The surface covered by this nanobody is mostly loop, with two proline-rich stretches lying beside a group of hydrophobic side chains and a few charged residues nearby. It belongs to the FAD-binding FR-type domain of flavohemoprotein from Candida albicans.

Target sequence: RWFKDFKVTRIVQECKDVKSVYFTPVDKDLLPLPKPERGQYLCFRWKLPGEEFEISREYSVSEFPKENEYRISVRHVPGGKISGYIHNNLKVGDILKVAPPAGNFVYD

Starting nanobody: QLQLVESGGGLVQAGGSLRLSCTASGSFDHMGWFRQGPGKEREFVAYIGWDSDRTYYADSVKGRFTISRDNAKNTLYLQMNSLKSEDTAVYYCAAIPPSGNFWDVWGKGTRVTVSS

This is the structural model for those sequences.
Amino acid sequence: RWFKDFKVTRIVQECKDVKSVYFTPVDKDLLPLPKPERGQYLCFRWKLPGEEFEISREYSVSEFPKENEYRISVRHVPGGKISGYIHNNLKVGDILKVAPPAGNFVYD
Amino acid sequence: QLQLVESGGGLVQAGGSLRLSCTASGSFDHMGWFRQGPGKEREFVAYIGWDSDRTYYADSVKGRFTISRDNAKNTLYLQMNSLKSEDTAVYYCAAIPPSGNFWDVWGKGTRVTVSS
Repeated sequence: RWFKDFKVTRIVQECKDVKSVYFTPVDKDLLPLPKPERGQYLCFRWKLPGEEFEISREYSVSEFPKENEYRISVRHVPGGKISGYIHNNLKVGDILKVAPPAGNFVYD
Repeated sequence: QLQLVESGGGLVQAGGSLRLSCTASGSFDHMGWFRQGPGKEREFVAYIGWDSDRTYYADSVKGRFTISRDNAKNTLYLQMNSLKSEDTAVYYCAAIPPSGNFWDVWGKGTRVTVSS
């Protein structure tokens, strides 16, 4: 399957409306995690309570060198389903569905 | 369809040098080298992003091994210097395909034996 399980290891409130989420792969065979190239992002799939379908979202990672984990920083958007879930419901130990870095990279 | 083919393995004395090559059937953003020694689990050696200065190494090989790539030839290299008997392993080229999973494409490996 394209998406792999990552476990949330740490959540940090950066300011009133921004949280950073740290996560590592459940399957150690995914290591080492590639740092995304410039312009690339991670794609996430979210299955939220009460939603019929999974919701896809893309986030750029913050560069977090040397540790085999990723970090994203998410601003809470009024009415946003995913940002609301991250800010109000997500907790350490939860599982995220994450695909490898993707996005256009210009080859010349 | 997606293929990686390693070459350049062989027998070398401790303290010596060897250069491995890996030819890819297409372009990959992230490529790397892994190895598996006798009776050991496969381990990470080095990986490189698209830009040649985005290189990452396992602590055990830092300062001795250099990863590089030639994007025009779709070829990945591993320059191994100051070889030790502990470096004896089958070396594998691996890549992350654009629409696949983490380290999802692998070569068949090339054997490196470091004799004392």

All structures here are predicted, and every verdict on binding is computed from them rather than measured. Residues are numbered sequentially along each chain, not by an antibody scheme. Each mutant alters the binder and is compared with the current lead, the best design so far, which is initially the starting nanobody.

## Mutant 1: I96W

Binder I96 rests against two target prolines, P34 and P100. Tryptophan in its place is expected to hurt badly. The mutant has no reliably predicted binding mode, probably because an indole is too large for the space that isoleucine fills.

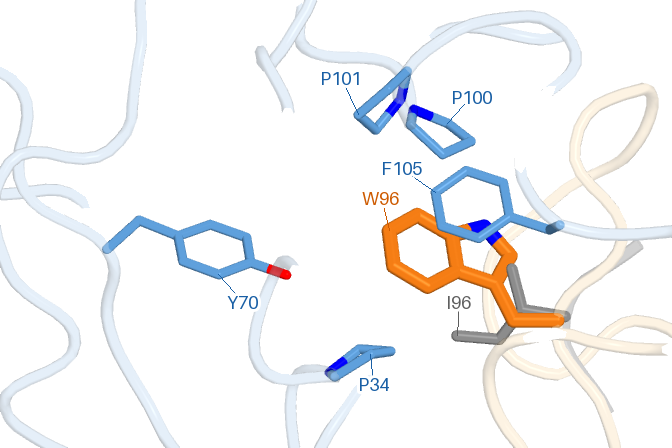
I96W, with the old side chain in gray, the new one in orange, and target residues including P34, Y70 and P100 in blue. Here and below, any dashes link polar atoms that lie close in one sampled model; the discussion ignores those that don't recur across predictions.

## Mutant 2: N101R and F102T

Binder N101 lies against target W2 and K4 and hydrogen-bonds to the R1 backbone. Its neighbor F102 sits in a hydrophobic pocket formed by target F6, L30, L33, P34, Y70, A99 and P100. Together, the mutations are expected to hurt severely, and the complex cannot be modelled with confidence. A small, polar threonine seems ill suited to that pocket, though the arginine may contribute.

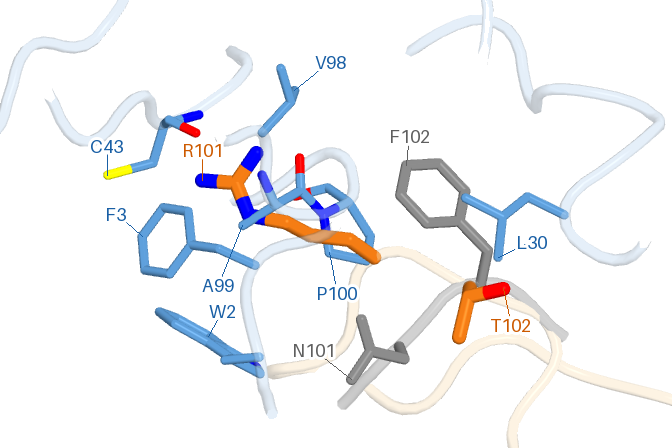
N101R and F102T laid onto the current lead's pose, near target W2, L30, A99 and P100.

## Mutant 3: S99G and F102L

Binder S99 only grazes target W2, whereas F102 occupies the pocket. This pair is expected to hurt greatly. No dependable pose emerges. Leucine is hydrophobic but may fill the pocket less well than a ring, although its effect is not separated here from that of glycine.

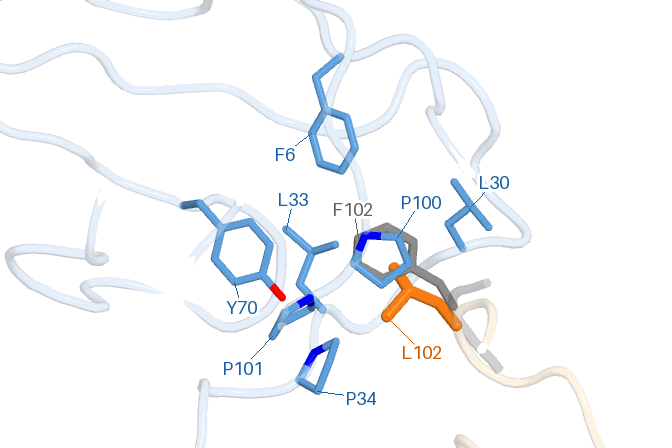
F102L among target F6, L30, L33, P34 and Y70.

## Mutant 4: D29Y and F102N

Tyrosine replaces binder D29, which hydrogen-bonds to target Q40 and Y107, and asparagine replaces the pocket-bound F102. The combination is expected to hurt badly, leaving the binder's placement uncertain. Burying an amide among hydrophobic groups is a plausible cost, as is losing the aspartate's hydrogen bonds.

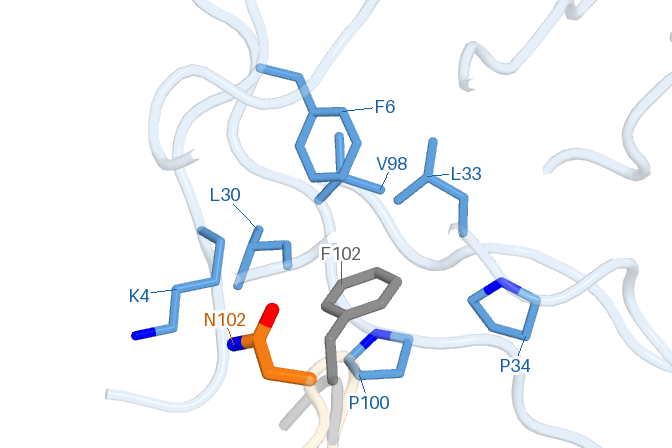
F102N superimposed on the current lead's pose, with target F6, L30, L33 and P34.

## Mutant 5: F102A

This mutation removes only the binder's phenyl ring from among target F6, L33, Y70 and their neighbors. That is expected to hurt severely. No convincing complex is predicted, which suggests that the ring is an anchor whose loss the other contacts cannot offset.

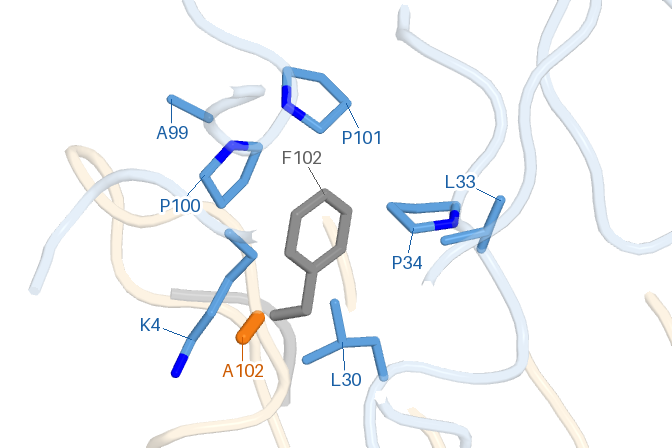
F102A laid onto the current lead's pose, beside target L30, L33, P34 and P100.

## Mutant 6: H30Y and F102L

Binder H30 touches target P34 and hydrogen-bonds to the K35 backbone, and binder F102 meets the same proline in the pocket. Changing both is expected to hurt greatly. With no trustworthy pose and two mutations at once, tyrosine at position 30 cannot be judged on its own.

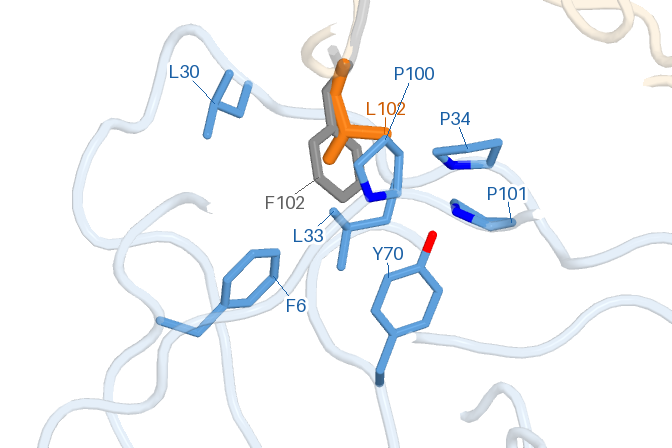
F102L with target L33, P34, Y70 and P100.

## Mutant 7: F102L

Here leucine replaces binder F102 in the target's hydrophobic pocket with no accompanying mutation. It is expected to hurt badly, and the predicted pose is unreliable. Hydrophobicity alone appears insufficient, with the pocket favoring the size and flat shape of a phenyl ring. F102L could therefore account for mutants 3 and 6 by itself.

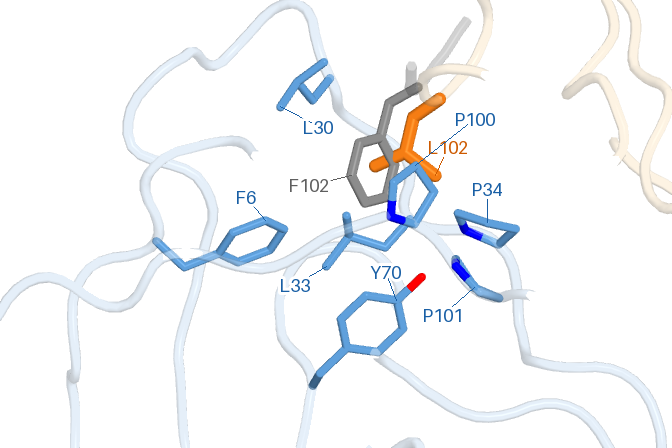
F102L and the surrounding target residues F6, L30, Y70 and P100.

## Mutant 8: W103F

Binder W103 lies against target P32 and hydrogen-bonds to its backbone. Substituting phenylalanine is expected to hurt severely. The binder can no longer be placed with confidence. Phenylalanine is aromatic but lacks both the indole NH and the wider ring surface, and either loss may matter.

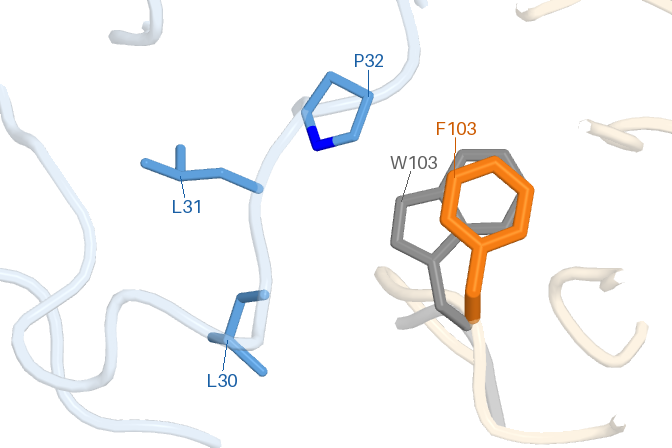
W103F overlaid on the current lead's pose, next to target L30, L31 and P32.

## Mutant 9: H30W

Tryptophan replaces binder H30, the histidine that contacts target P34 and the K35 backbone. This mutation is expected to help, and it is carried forward in the current lead. W30 keeps both contacts and also reaches target Q40 and P101, while binder W50 loses contact with target Y107. The larger ring probably covers more surface while still offering an NH to the backbone.

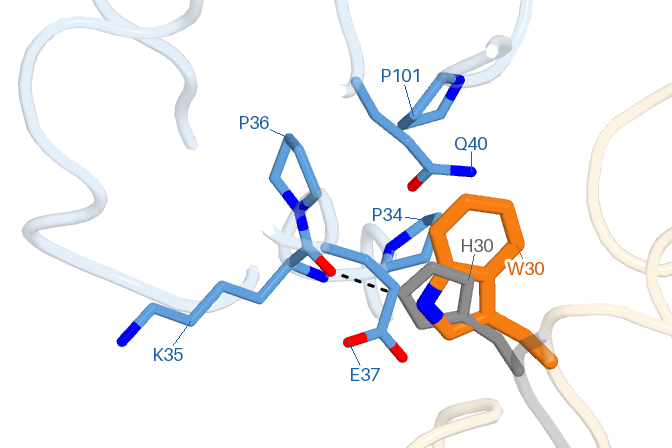
H30W beside target P34, K35, Q40 and P101.

## Mutant 10: Y47F and R54H

Binder Y47 lies across target P32 and P34 and hydrogen-bonds to the backbone of L33 and K35. Binder R54 forms a salt bridge with target E37, close to the positive charges of K35 and R38. The two mutations are expected to hurt greatly.

F47 still touches both prolines but loses the hydrogen bonds. H54 trades the salt bridge for a hydrogen bond to E37, and binder D51 gains a backbone hydrogen bond with that glutamate. The missing tyrosine hydroxyl is a likely cause, though neither mutation is isolated.

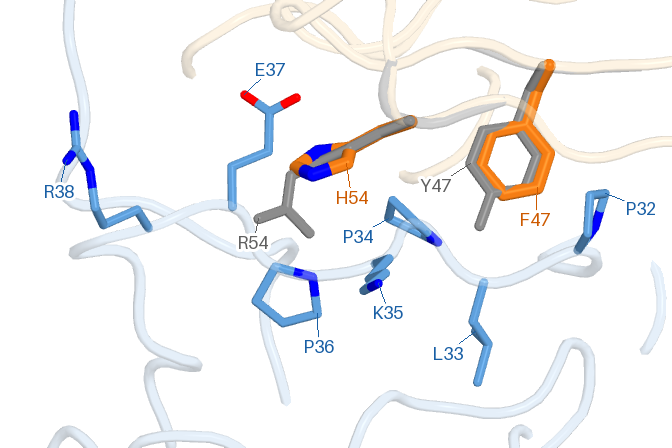
Y47F and R54H along target residues P32 to R38.

## Mutant 11: Y47M and F102W

Methionine replaces binder Y47 on the target's P32 to K35 loop, and tryptophan replaces F102 in the pocket. This is expected to hurt badly, and no clear binding mode is found. Methionine cannot reproduce the tyrosine's hydrogen bonds, and tryptophan may overfill the pocket. Either could be responsible.

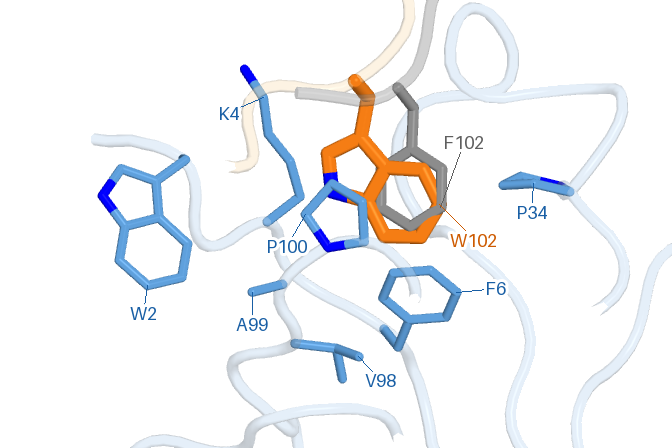
F102W near target W2, F6, P34 and P100.

## Mutant 12: S99F and G100N

In the current lead, binder S99 brushes target R1 and W2, and G100 lightly touches target W2 and P100. Enlarging both is expected to hurt severely. The modelled complex is uncertain. Such faint contacts explain little, but the new side chains may crowd or reshape the binder loop that carries F102.

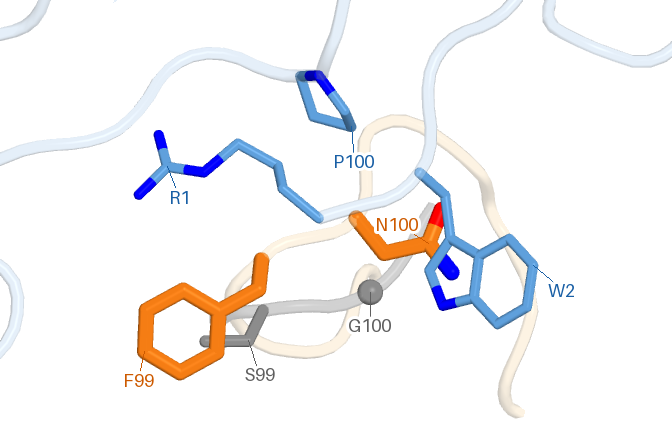
S99F and G100N laid onto the current lead's pose, with target R1, W2 and P100.

## Mutant 13: W30M and G100M

Binder W30 contacts target P34, Q40, P101 and the K35 backbone, while G100 just reaches target W2 and P100. Methionine at both positions is expected to hurt greatly, and no reliable pose results. The cost could come from losing the indole, from adding bulk at the glycine, or from both.

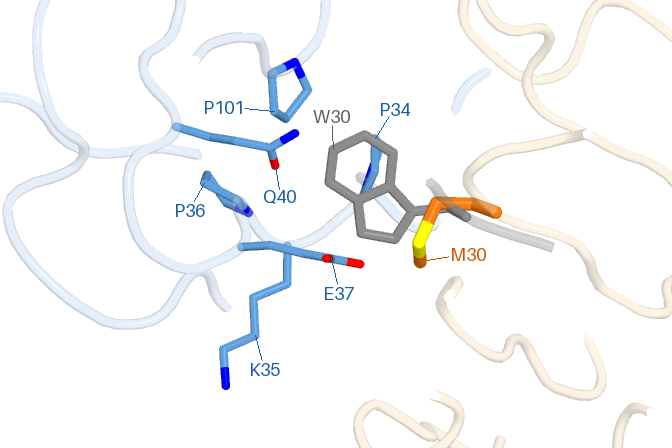
W30M with target P34, K35, Q40 and P101.

## Mutant 14: G100V and N101M

Binder G100 skims target W2 and P100, and N101 rests on target W2 and K4. The two hydrophobic replacements are expected to hurt badly. The prediction settles on no credible arrangement. Branched valine may resist a backbone shape that glycine allows, although the loss of asparagine could also count.

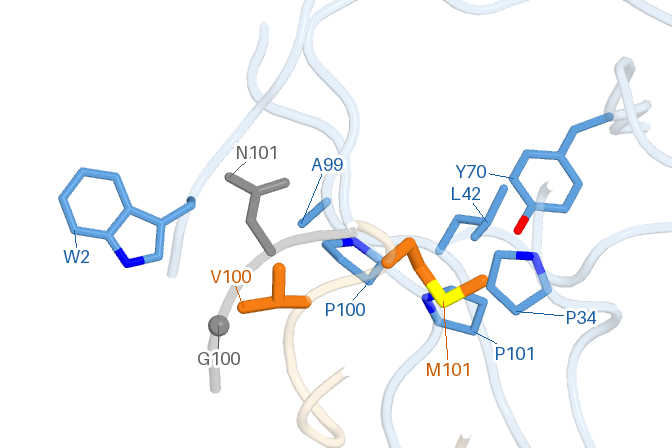
G100V and N101M superimposed on the current lead's pose, near target W2, Y70 and P100.

## Mutant 15: Y47E

Glutamate takes the place of binder Y47, which covers target P32 and P34 and bonds to the adjacent backbone. The mutation is expected to hurt severely, and the binder's position becomes doubtful. A carboxylate probably suits this site poorly, since it offers the prolines no ring and cannot donate a hydrogen bond.

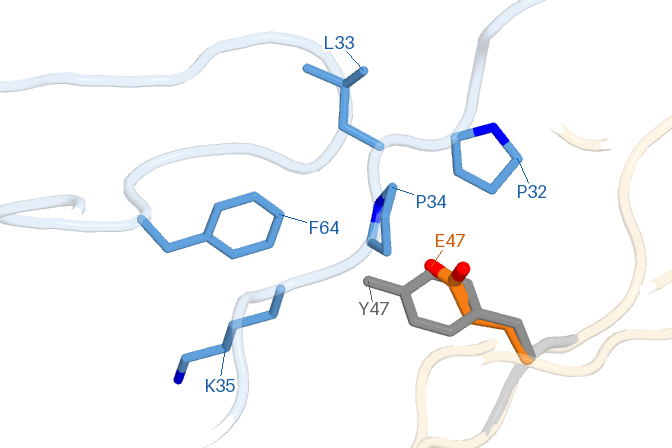
Y47E overlaid on the current lead's pose, beside target P32, L33, P34 and K35.

## Mutant 16: D51S and R54A

Binder D51 makes marginal contact with target E37, and R54 pairs with that glutamate while lying near target K35 and R38. Removing both binder charges is expected to help, so this mutant becomes the current lead.

S51 hydrogen-bonds to E37, A54 has no lasting contact, and binder N101 now touches target P100. Three hydrogen bonds disappear: binder D29 to target Q40, W30 to K35, and W50 to E37. Relief of like-charge repulsion may outweigh these losses and that of the salt bridge, but neither mutation can be credited alone.

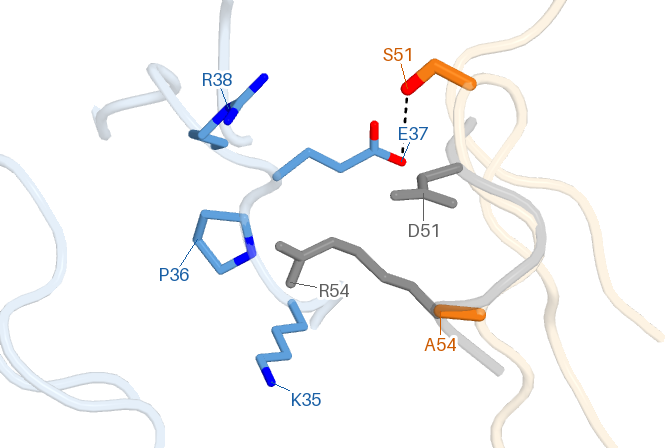
D51S and R54A with target K35, P36, E37 and R38.

## Mutant 17: I96A and W103F

Binder I96 touches target P34 and P100, while W103 now rests on target L30 and P32 and bonds to the P32 backbone. Shrinking both is expected to hurt greatly, and no well-defined complex is predicted. W103F may be enough, given mutant 8, though alanine could also leave a gap beside the prolines.

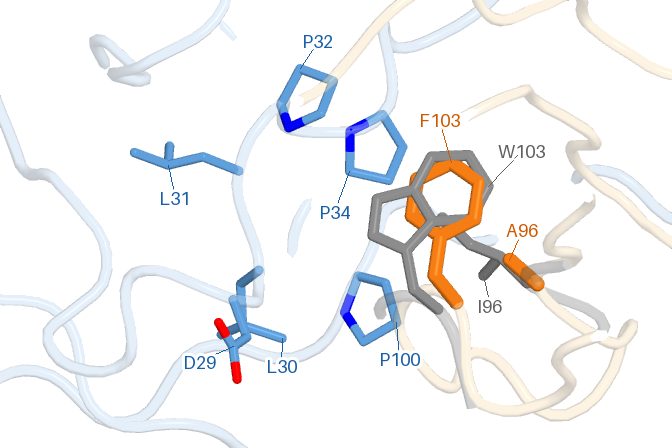
I96A and W103F near target L30, P32, P34 and P100.

## Mutant 18: G100A

A methyl group is added to binder G100, which in the current lead only grazes target P100. This is expected to hurt badly. A100 lightly touches target W2 and P100, and binder S52 gains a hydrogen bond to target E37, so the contacts do not explain the result. The loop may need glycine's backbone freedom, which would also fit the mutants carrying asparagine, methionine or valine here.

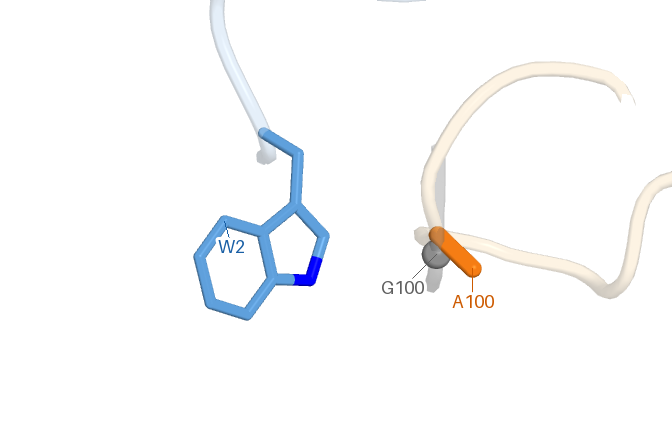
G100A beside target W2.

## Mutant 19: D53G and S99G

Neither binder D53 nor S99 has a persistent contact with the target in the current lead. Glycine at both positions is expected to help, and both mutations are kept. The glycines make no steady contact either, but the hydrogen bond to target E37 passes from binder S51 to S52. Mutant 18 also has the S52 bond, so it is a weak explanation. Easier loop turns, or one less negative charge in the loop facing E37, may be responsible.

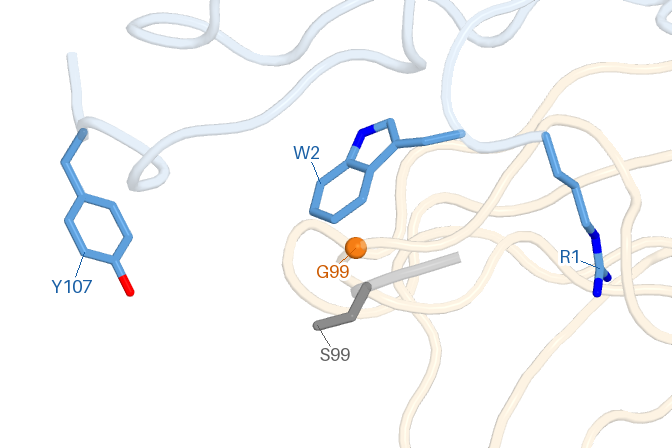
S99G with target R1, W2 and Y107.

## The interface as a whole

Mutant 19 is the best design overall, and its predicted binding is far better than that of the starting nanobody. It carries H30W, D51S, D53G, R54A and S99G.

Final sequence: QLQLVESGGGLVQAGGSLRLSCTASGSFDWMGWFRQGPGKEREFVAYIGWSSGATYYADSVKGRFTISRDNAKNTLYLQMNSLKSEDTAVYYCAAIPPGGNFWDVWGKGTRVTVSS

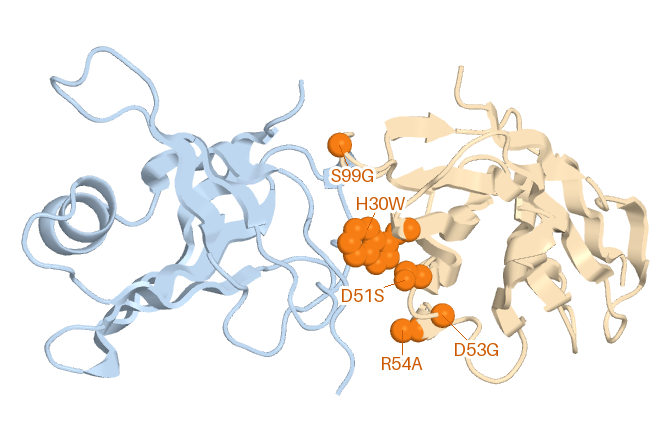
The whole final complex, with the target in pale blue, the binder in pale orange, and side chains that differ from the start as orange spheres.

The predictions favor a binder that surrounds the target's prolines with aromatic rings and hydrogen-bonds to the neighboring backbone. Binder position 102 calls for phenylalanine in the hydrophobic pocket, where even leucine falls short. Tyrosine at 47 and tryptophan at 103 each combine a ring with a hydrogen-bond donor, and tryptophan at 30 extends coverage to target Q40 and P101. Isoleucine suits binder position 96, against target P34 and P100. Binder F34 and F44 on target P32, and Y56 on target K35, add contacts whose importance is untested.

Near target E37, the favored binder loop has small, uncharged residues at 51 to 54, with a serine bonding to the glutamate. The predictions argue against shrinking the aromatic anchors, removing their donors, placing a negative charge at 47 or putting a bulky ring at 96. They also favor keeping glycine at binder position 100, however little of the target it touches.